# Substitutions in an antibody Fv against bacterial holo-[acyl-carrier-protein] synthase

Target, bacterial holo-[acyl-carrier-protein] synthase: MIHGIGIDMVAVSRMRDNIDQYGNNFASKILNDHELKEYESVSSPAHYLAKHFAAKEALTKALGTGFRDGISLKNISIHHETSGQPRIVCDGKTREIMSSIGIVSCHLSLSDEKDYAYACVVLEKTHAAGH

Starting Fv, numbered sequentially along each chain: VH: QVQLQQWGAGLLKPSETLSLTCAVYGGPFSDYAYSWIRQPPGKGLEWIGEIKYSGSTDYNPSLKSRVTISVDTSKNQFSLKLSSVTAADTAVYYCARRPLYTLHSAFANWGQGTLVTVSS VL: DVVMTQSPLSLPVTPGEPASISCRSSQSLLNRYDDNALDWYLQKPGQSPQLLIYLVSNRASGVPDRFSGSGSGTDFTLKISRVEAEDVGVYYCMQGVHLPPTFGQGTKVEIK

Predicted structure:
Amino acid sequence: MIHGIGIDMVAVSRMRDNIDQYGNNFASKILNDHELKEYESVSSPAHYLAKHFAAKEALTKALGTGFRDGISLKNISIHHETSGQPRIVCDGKTREIMSSIGIVSCHLSLSDEKDYAYACVVLEKTHAAGH
Amino acid sequence: QVQLQQWGAGLLKPSETLSLTCAVYGGPFSDYAYSWIRQPPGKGLEWIGEIKYSGSTDYNPSLKSRVTISVDTSKNQFSLKLSSVTAADTAVYYCARRPLYTLHSAFANWGQGTLVTVSS
Amino acid sequence: DVVMTQSPLSLPVTPGEPASISCRSSQSLLNRYDDNALDWYLQKPGQSPQLLIYLVSNRASGVPDRFSGSGSGTDFTLKISRVEAEDVGVYYCMQGVHLPPTFGQGTKVEIK
């Protein structure tokens, strides 16, 4: 059963502007330590950041709209399987929230082009008793 | 300089619908969330709700059953409707906006305020 | 709702003297970026509120450096190092992390 769907689109120029203004302070607000090390070696930091930010925001939207306390973007990681397919891995409070609402599957589609990054997240949950 | 200007009827009878409009001048309309915030005379501030450019809304749960916020992106305007008003809804109503897609999200721009009085 | 509690509620000050306003939240204000999202607003007499400080300690554009903010967890402070006559008005702390966003009761600063 689908719990929710989240879509986010991020302008690469917005990421570039924030990188120029804030340096690594900006990236460190979005990326955890493992992602930040990867970020330091990519050919396009702005595209890397745009994709990761879009994916993490799409997850938060799929969880629910509006204000969602307890979510930390550093508890959301974007991993790639051997096929190259991206997937989301959550820990900390974000995992606790997902578990409390019965999320069993998280599907991610991620794409970018010159000017934008796009992410779509689909969350599936078990059929809860009585629903 | 970005300016939020607001207008609407200032005197209502009980059970009527409050209707206010806010327009954005001198800057971009997209990439912000647009809020209504009210202040009863001599009292503090209460957030009513907000709307994003996409039309997505969030409302204060205490008011949600009576509140509708809408956006007209062709005019760079957003509006408040508050149904079934009582004297308790007498307040100065402000429109305000906060940036999206940034690390901070504070209300940097406010309208001039509109006093709405609900007769007893 | 998250309760924002300000102290004092009335603060008469002498020009040139420091002023300090405390704000306590009933819950953590950490946002998704792990920043404390506590903002301060000033409402001068007859005016709309204006942003003074965002994210605890960052001054908004055009705000003099005599204004500073600090705090963490649930306890936050606004300081004015030397109060000027133009600083009179009501100061509000605000949180926007939890639905609904909520304001403190306000602290009225006035010249005595």

All structures and binding outcomes described here were predicted by computation rather than measured.

## Trial 1: light-chain L99Y

Light-chain L99, in CDR-L3, lay against target F67 and was replaced by tyrosine. What L99Y produced was much weaker predicted binding, and the starting design remained the reference, the best design so far. The variant could not be placed reliably on the target, so its contacts were unknown. The larger, more rigid ring may have fitted poorly beside F67.

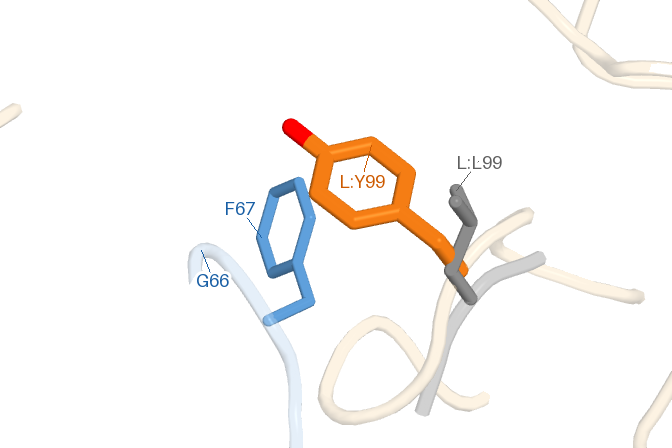
Light-chain L99Y beside target G66 and F67, with the old side chain gray, the new one orange and target residues blue. Here and below, any dashes link polar atoms that lie close in one sampled model; the description keeps to bonds found in a majority of the models.

## Trial 2: light-chain R32H

In CDR-L1, light-chain R32 formed a salt bridge with target E57 and met target L73 through packing and a backbone-to-backbone hydrogen bond. R32H was evaluated for its effect on binding, and the prediction was strongly unfavorable. No dependable binding geometry emerged. A short, rigid imidazole may be unable to follow the path of a long, flexible side chain past L73.

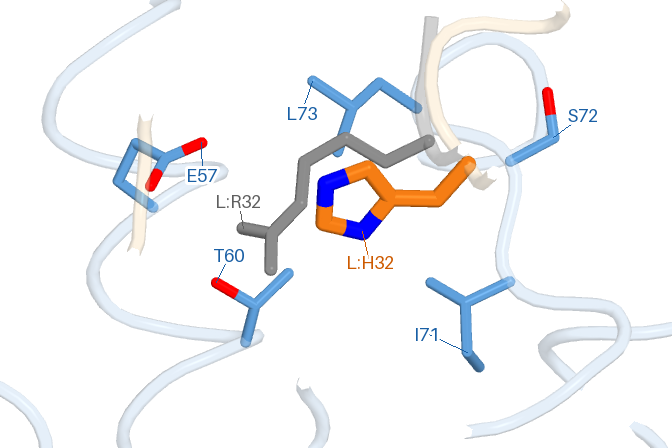
Light-chain R32H with target E57, T60, I71, S72 and L73.

## Trial 3: heavy-chain Y101F

Heavy-chain Y101, in CDR-H3, rested against target R14, and phenylalanine removed only its hydroxyl. With Y101F, the modelled association seemed to deteriorate sharply, and the Fv's placement became uncertain. The R14 contact alone did not explain this, although a wholly nonpolar ring may have suited these surroundings poorly.

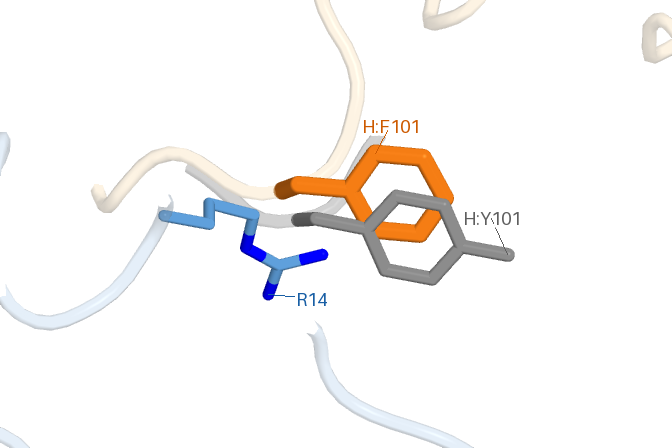
Heavy-chain Y101F with target R14.

## Trial 4: heavy-chain R98G

Heavy-chain R98, in CDR-H3, only grazed target F67. Replacing it with glycine produced much weaker predicted binding and no well-defined complex. So marginal a contact hardly accounted for the loss. Arginine may instead have supported the shape of CDR-H3, which glycine would leave more flexible.

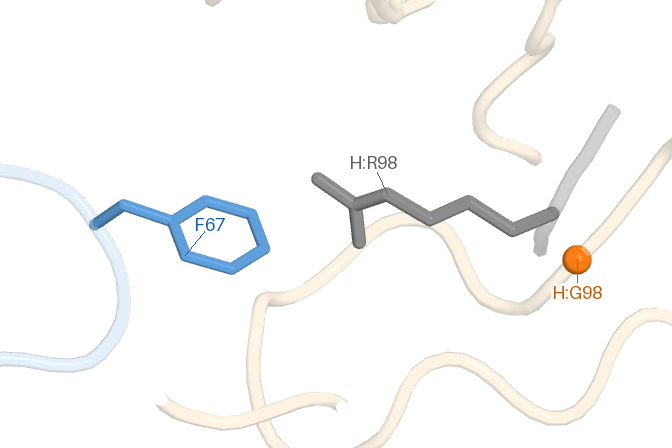
Heavy-chain R98G with target F67.

## Trial 5: light-chain Y33D

Light-chain Y33, in CDR-L1, packed against target K29 and L73. When Y33D was assessed, the computed effect on binding was strongly unfavorable, and no contacts could be assigned with confidence. A small, charged aspartate probably could not replace an aromatic ring against leucine and the hydrocarbon portion of lysine.

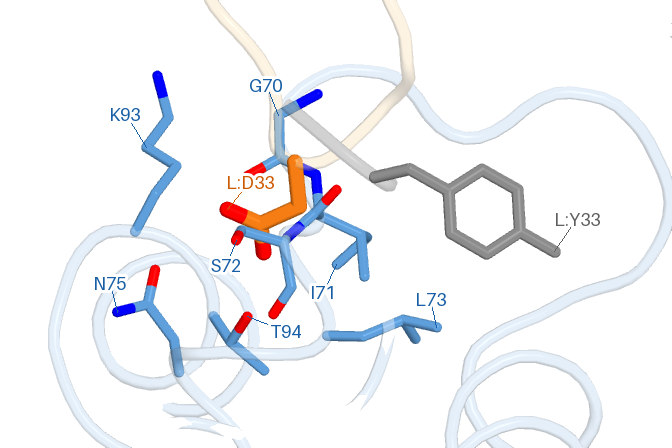
Light-chain Y33D, overlaid on the reference pose, with target G70, I71, S72, L73 and N75 among the residues drawn.

## Trial 6: light-chain D34S

Light-chain D34, also in CDR-L1, formed a hydrogen bond with target S72. With D34S, the predicted association appeared to worsen greatly, leaving no trustworthy pose. Serine can also form hydrogen bonds, but it is shorter and uncharged, and may have lacked the carboxylate's reach or strength as an acceptor.

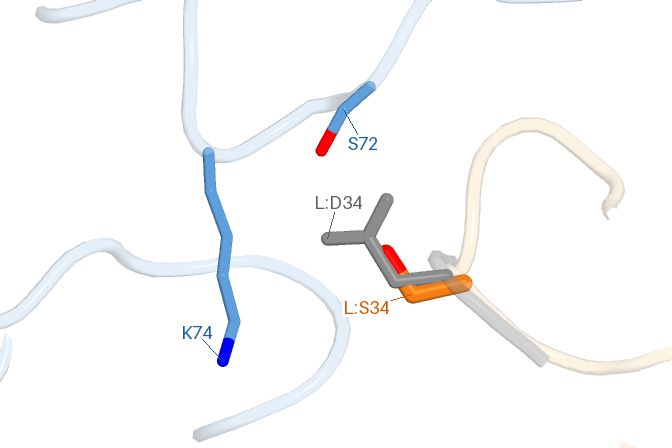
Light-chain D34S with target S72 and K74.

## Trial 7: heavy-chain L103Q

Heavy-chain L103, in CDR-H3, sat against the helical target residues F26 and K29. What L103Q produced was a large loss of predicted binding, with the variant's position unresolved. Glutamine is roughly similar in size, so the likelier cause was the cost of burying a polar amide against a nonpolar surface.

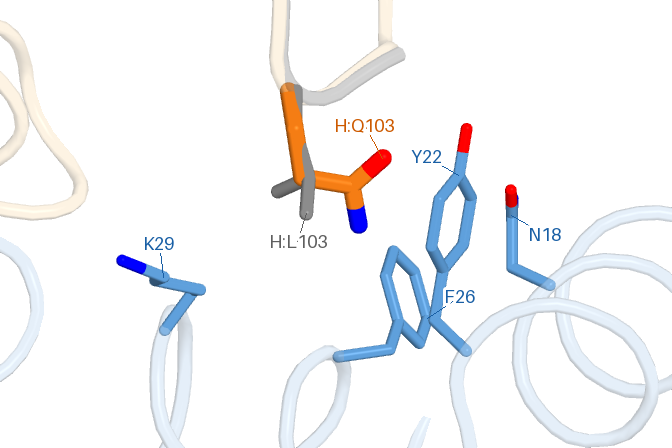
Light and heavy chains are posed as in the reference for heavy-chain L103Q, shown with target N18, Y22, F26 and K29.

## Trial 8: light-chain R32E

This substitution reversed the charge of light-chain R32, the CDR-L1 partner of target E57 and L73. R32E was evaluated, and the prediction was strongly unfavorable for binding. No reliable complex was obtained. Glutamate may have been repelled by E57 while offering L73 little nonpolar surface. The starting design was still the reference.

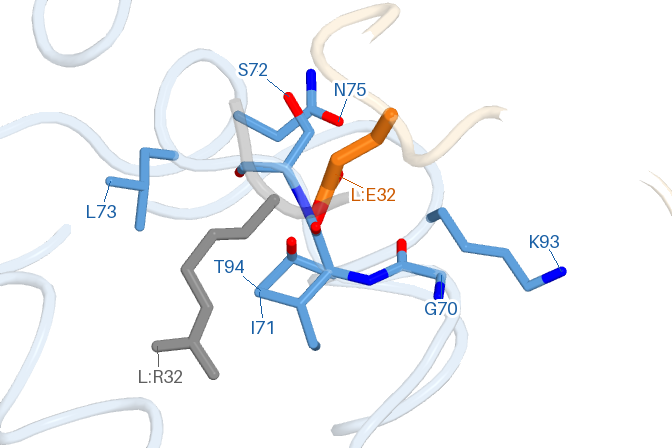
Light-chain R32E, overlaid on the reference pose, with target residues including G70, I71, S72, L73 and N75.

## Trial 9: heavy-chain H104Q

Heavy-chain H104, in CDR-H3, had no consistent contact with the target. With H104Q, the modelled association seemed to improve, and this variant became the reference.

Q104 made a backbone hydrogen bond with target Y22. Elsewhere, heavy-chain D31 and L100 gained backbone hydrogen bonds with target R14, and heavy-chain Y101 gained a hydrogen bond to target D8. These dispersed gains suggested that replacing histidine let the heavy-chain loops settle better on the target.

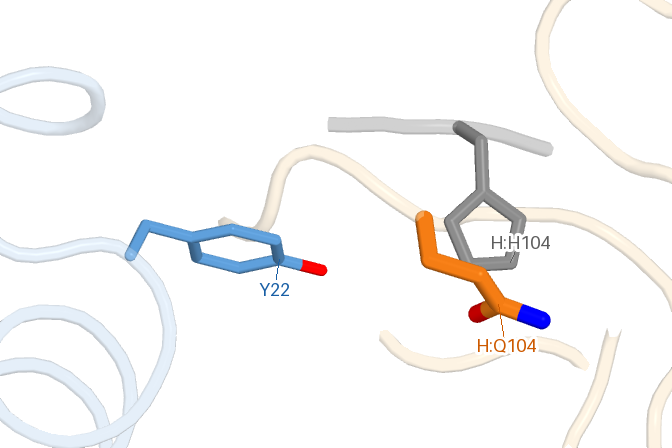
Heavy-chain H104Q with target Y22.

## Trial 10: light-chain N31G

Light-chain N31, in CDR-L1, made no persistent target contact. Its replacement by glycine gave far weaker predicted binding than the new reference, with no dependable pose. Direct contacts offered no explanation. Glycine may have loosened the loop that presents light-chain residues 32 to 35 to the target.

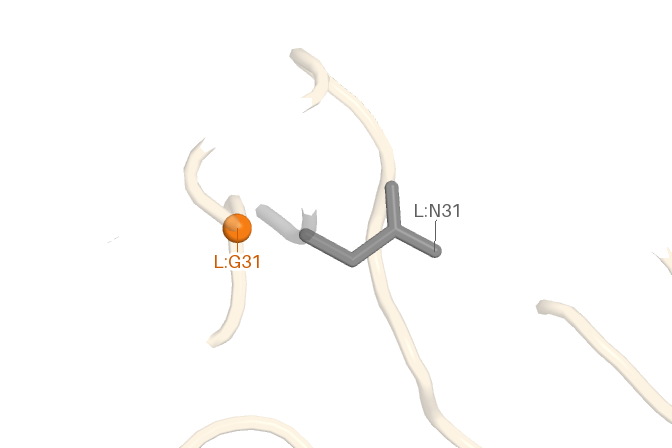
Light-chain N31G, overlaid on the reference pose, with no target residue near enough to be drawn.

## Trial 11: heavy-chain Y101M

In the current reference, heavy-chain Y101 packed against target D8, V10, F53 and E57, with a hydrogen bond to D8 and a backbone hydrogen bond to target N18. Y101M was assessed for its effect on binding, and the prediction was about neutral. The reference kept tyrosine.

M101 retained only the N18 bond, and heavy-chain D31 lost its bond to target R14. The contacts did not explain why these losses cost so little. Flexible methionine may adapt where phenylalanine could not, but Y101F was tested before heavy-chain H104Q, so the two were not directly comparable.

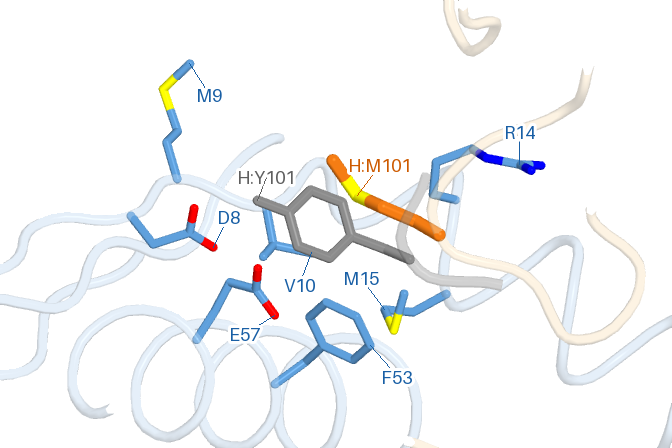
Heavy-chain Y101M with target D8, M9, V10, R14, M15, F53 and E57.

## Trial 12: light-chain Y33V

Light-chain Y33 now lay against target I30 and F53 as well as K29 and L73. With Y33V, the computed association seemed to deteriorate markedly, and the binding geometry became uncertain. Hydrophobicity alone was apparently insufficient, perhaps because short, branched valine could not span the surface covered by the ring.

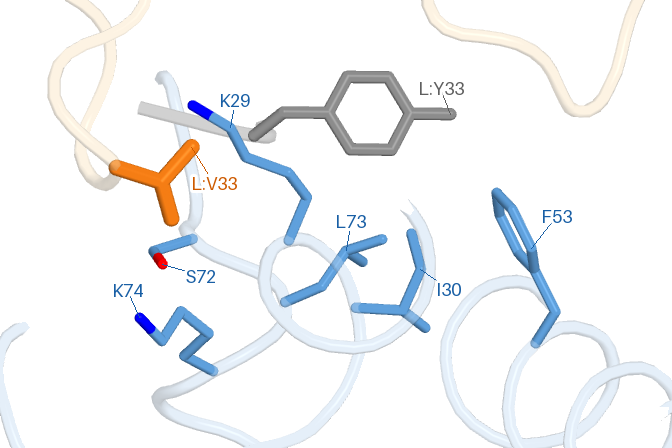
Light-chain Y33V, overlaid on the reference pose, with target K29, I30, F53, S72, L73 and K74.

## Trial 13: light-chain Y33G

Glycine removed the whole light-chain Y33 side chain from its site against target K29, I30, F53 and L73. What Y33G produced was much weaker predicted binding, without a reliable placement. Together with the aspartate and valine results, this suggested that the site needs a large packing surface.

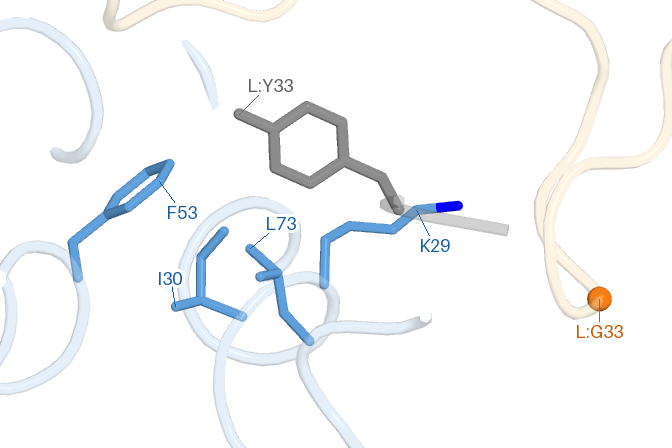
Light-chain Y33G, overlaid on the reference pose, with target K29, I30, F53 and L73.

## Trial 14: heavy-chain Q104V

Heavy-chain Q104 met target Y22 through a backbone hydrogen bond. On evaluation, the predicted effect of Q104V on binding was roughly neutral, and the reference kept glutamine.

V104 packed against target Y22 and F26, and the pose shifted. Heavy-chain P28 gained contact with target S13 and D17, as did heavy-chain Y32 with target R14. Meanwhile, heavy-chain D31 lost its bond to R14, and heavy-chain Y101 lost both its bond and its packing with target D8. New packing plausibly offset the lost hydrogen bonds.

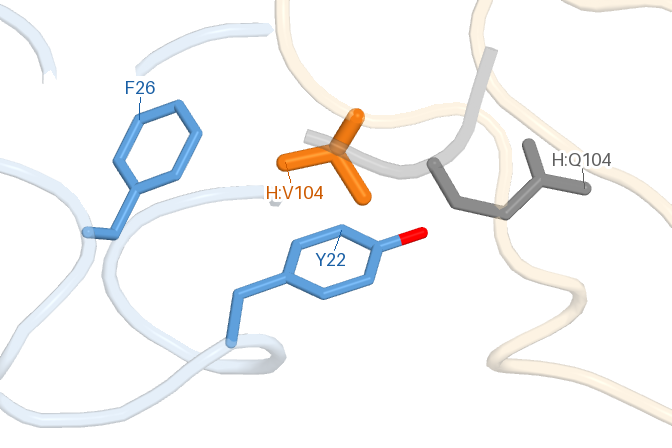
Heavy-chain Q104V with target Y22 and F26.

## Trial 15: light-chain R32M

Light-chain R32 still held its salt bridge with target E57, along with its packing and backbone hydrogen bond with target L73. With R32M, the predicted association seemed to improve, and the substitution joined heavy-chain H104Q in the reference.

M32 gave up the salt bridge, kept both L73 interactions and added packing against target F53 and F67. Positive charge was therefore apparently dispensable, at least in this background. A long, flexible, nonpolar side chain probably suited these aromatic neighbors in a way that histidine and glutamate did not.

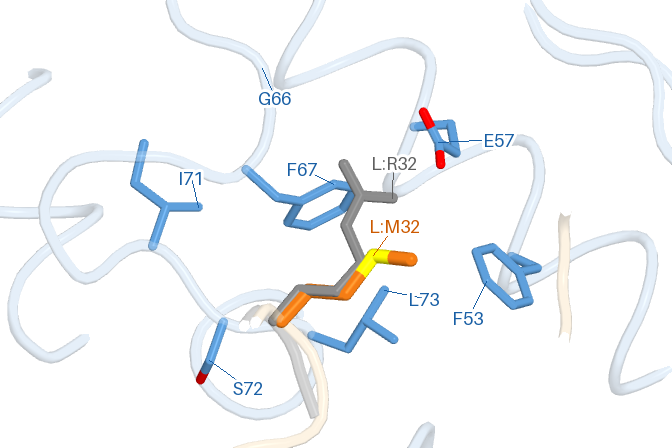
Light-chain R32M with target F53, E57, G66, F67, I71, S72 and L73.

## Trial 16: light-chain L30I

Light-chain L30, in CDR-L1, had no stable contact with the target. What L30I produced was tighter predicted binding, and it was carried into the reference. I30 likewise made no lasting contact, but light-chain D35 gained packing against target K29. The effect was presumably indirect, with the β-branched isoleucine adjusting the conformation of the loop.

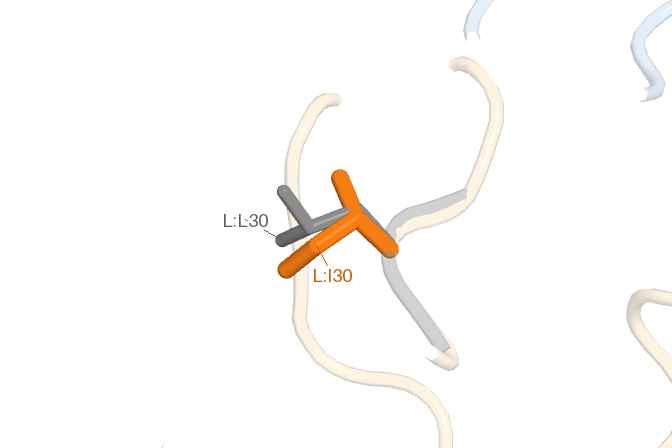
Light-chain L30I, with no target residue near enough to be drawn.

## Heavy-chain H104Q with light-chain L30I/R32M

The best design overall combined heavy-chain H104Q with light-chain L30I/R32M. It was predicted to bind far better than the starting Fv, and its interface was modelled with confidence.

Final Fv: VH: QVQLQQWGAGLLKPSETLSLTCAVYGGPFSDYAYSWIRQPPGKGLEWIGEIKYSGSTDYNPSLKSRVTISVDTSKNQFSLKLSSVTAADTAVYYCARRPLYTLQSAFANWGQGTLVTVSS VL: DVVMTQSPLSLPVTPGEPASISCRSSQSLINMYDDNALDWYLQKPGQSPQLLIYLVSNRASGVPDRFSGSGSGTDFTLKISRVEAEDVGVYYCMQGVHLPPTFGQGTKVEIK

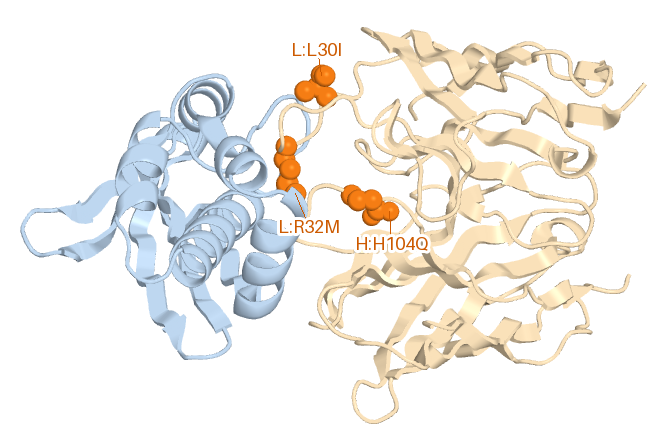
The final complex, with the target pale blue, the Fv pale orange and the side chains changed by heavy-chain H104Q and light-chain L30I/R32M as orange spheres.

The predictions favored an interface carried by CDR-L1 and CDR-H3. On the light chain, they preferred flexible, nonpolar methionine at position 32 against target F53, F67 and L73, and a large aromatic residue at 33 against target K29, I30, F53 and L73. Light-chain D34 supplied a hydrogen bond to target S72, and light-chain D35, which was never varied, formed a salt bridge with target K29.

On the heavy chain, they favored nonpolar leucine at 103 against target Y22, F26 and K29, and glutamine or valine over histidine at 104. Tyrosine at 101 combined packing with hydrogen bonds to target D8 and the M9 backbone, although methionine was tolerated once Q104 was present. Further hydrogen bonds linked heavy-chain D31 and L100 to target R14, and heavy-chain T102 to target N18.

The predictions argued against histidine or glutamate at light-chain 32, small residues at light-chain 33, serine at light-chain 34 and a polar amide at heavy-chain 103. Light-chain L99Y and heavy-chain Y101F were also disfavored in the starting background. Glycine was best avoided at heavy-chain 98 and light-chain 31, where side chains with little or no target contact may have held the binding loops in shape.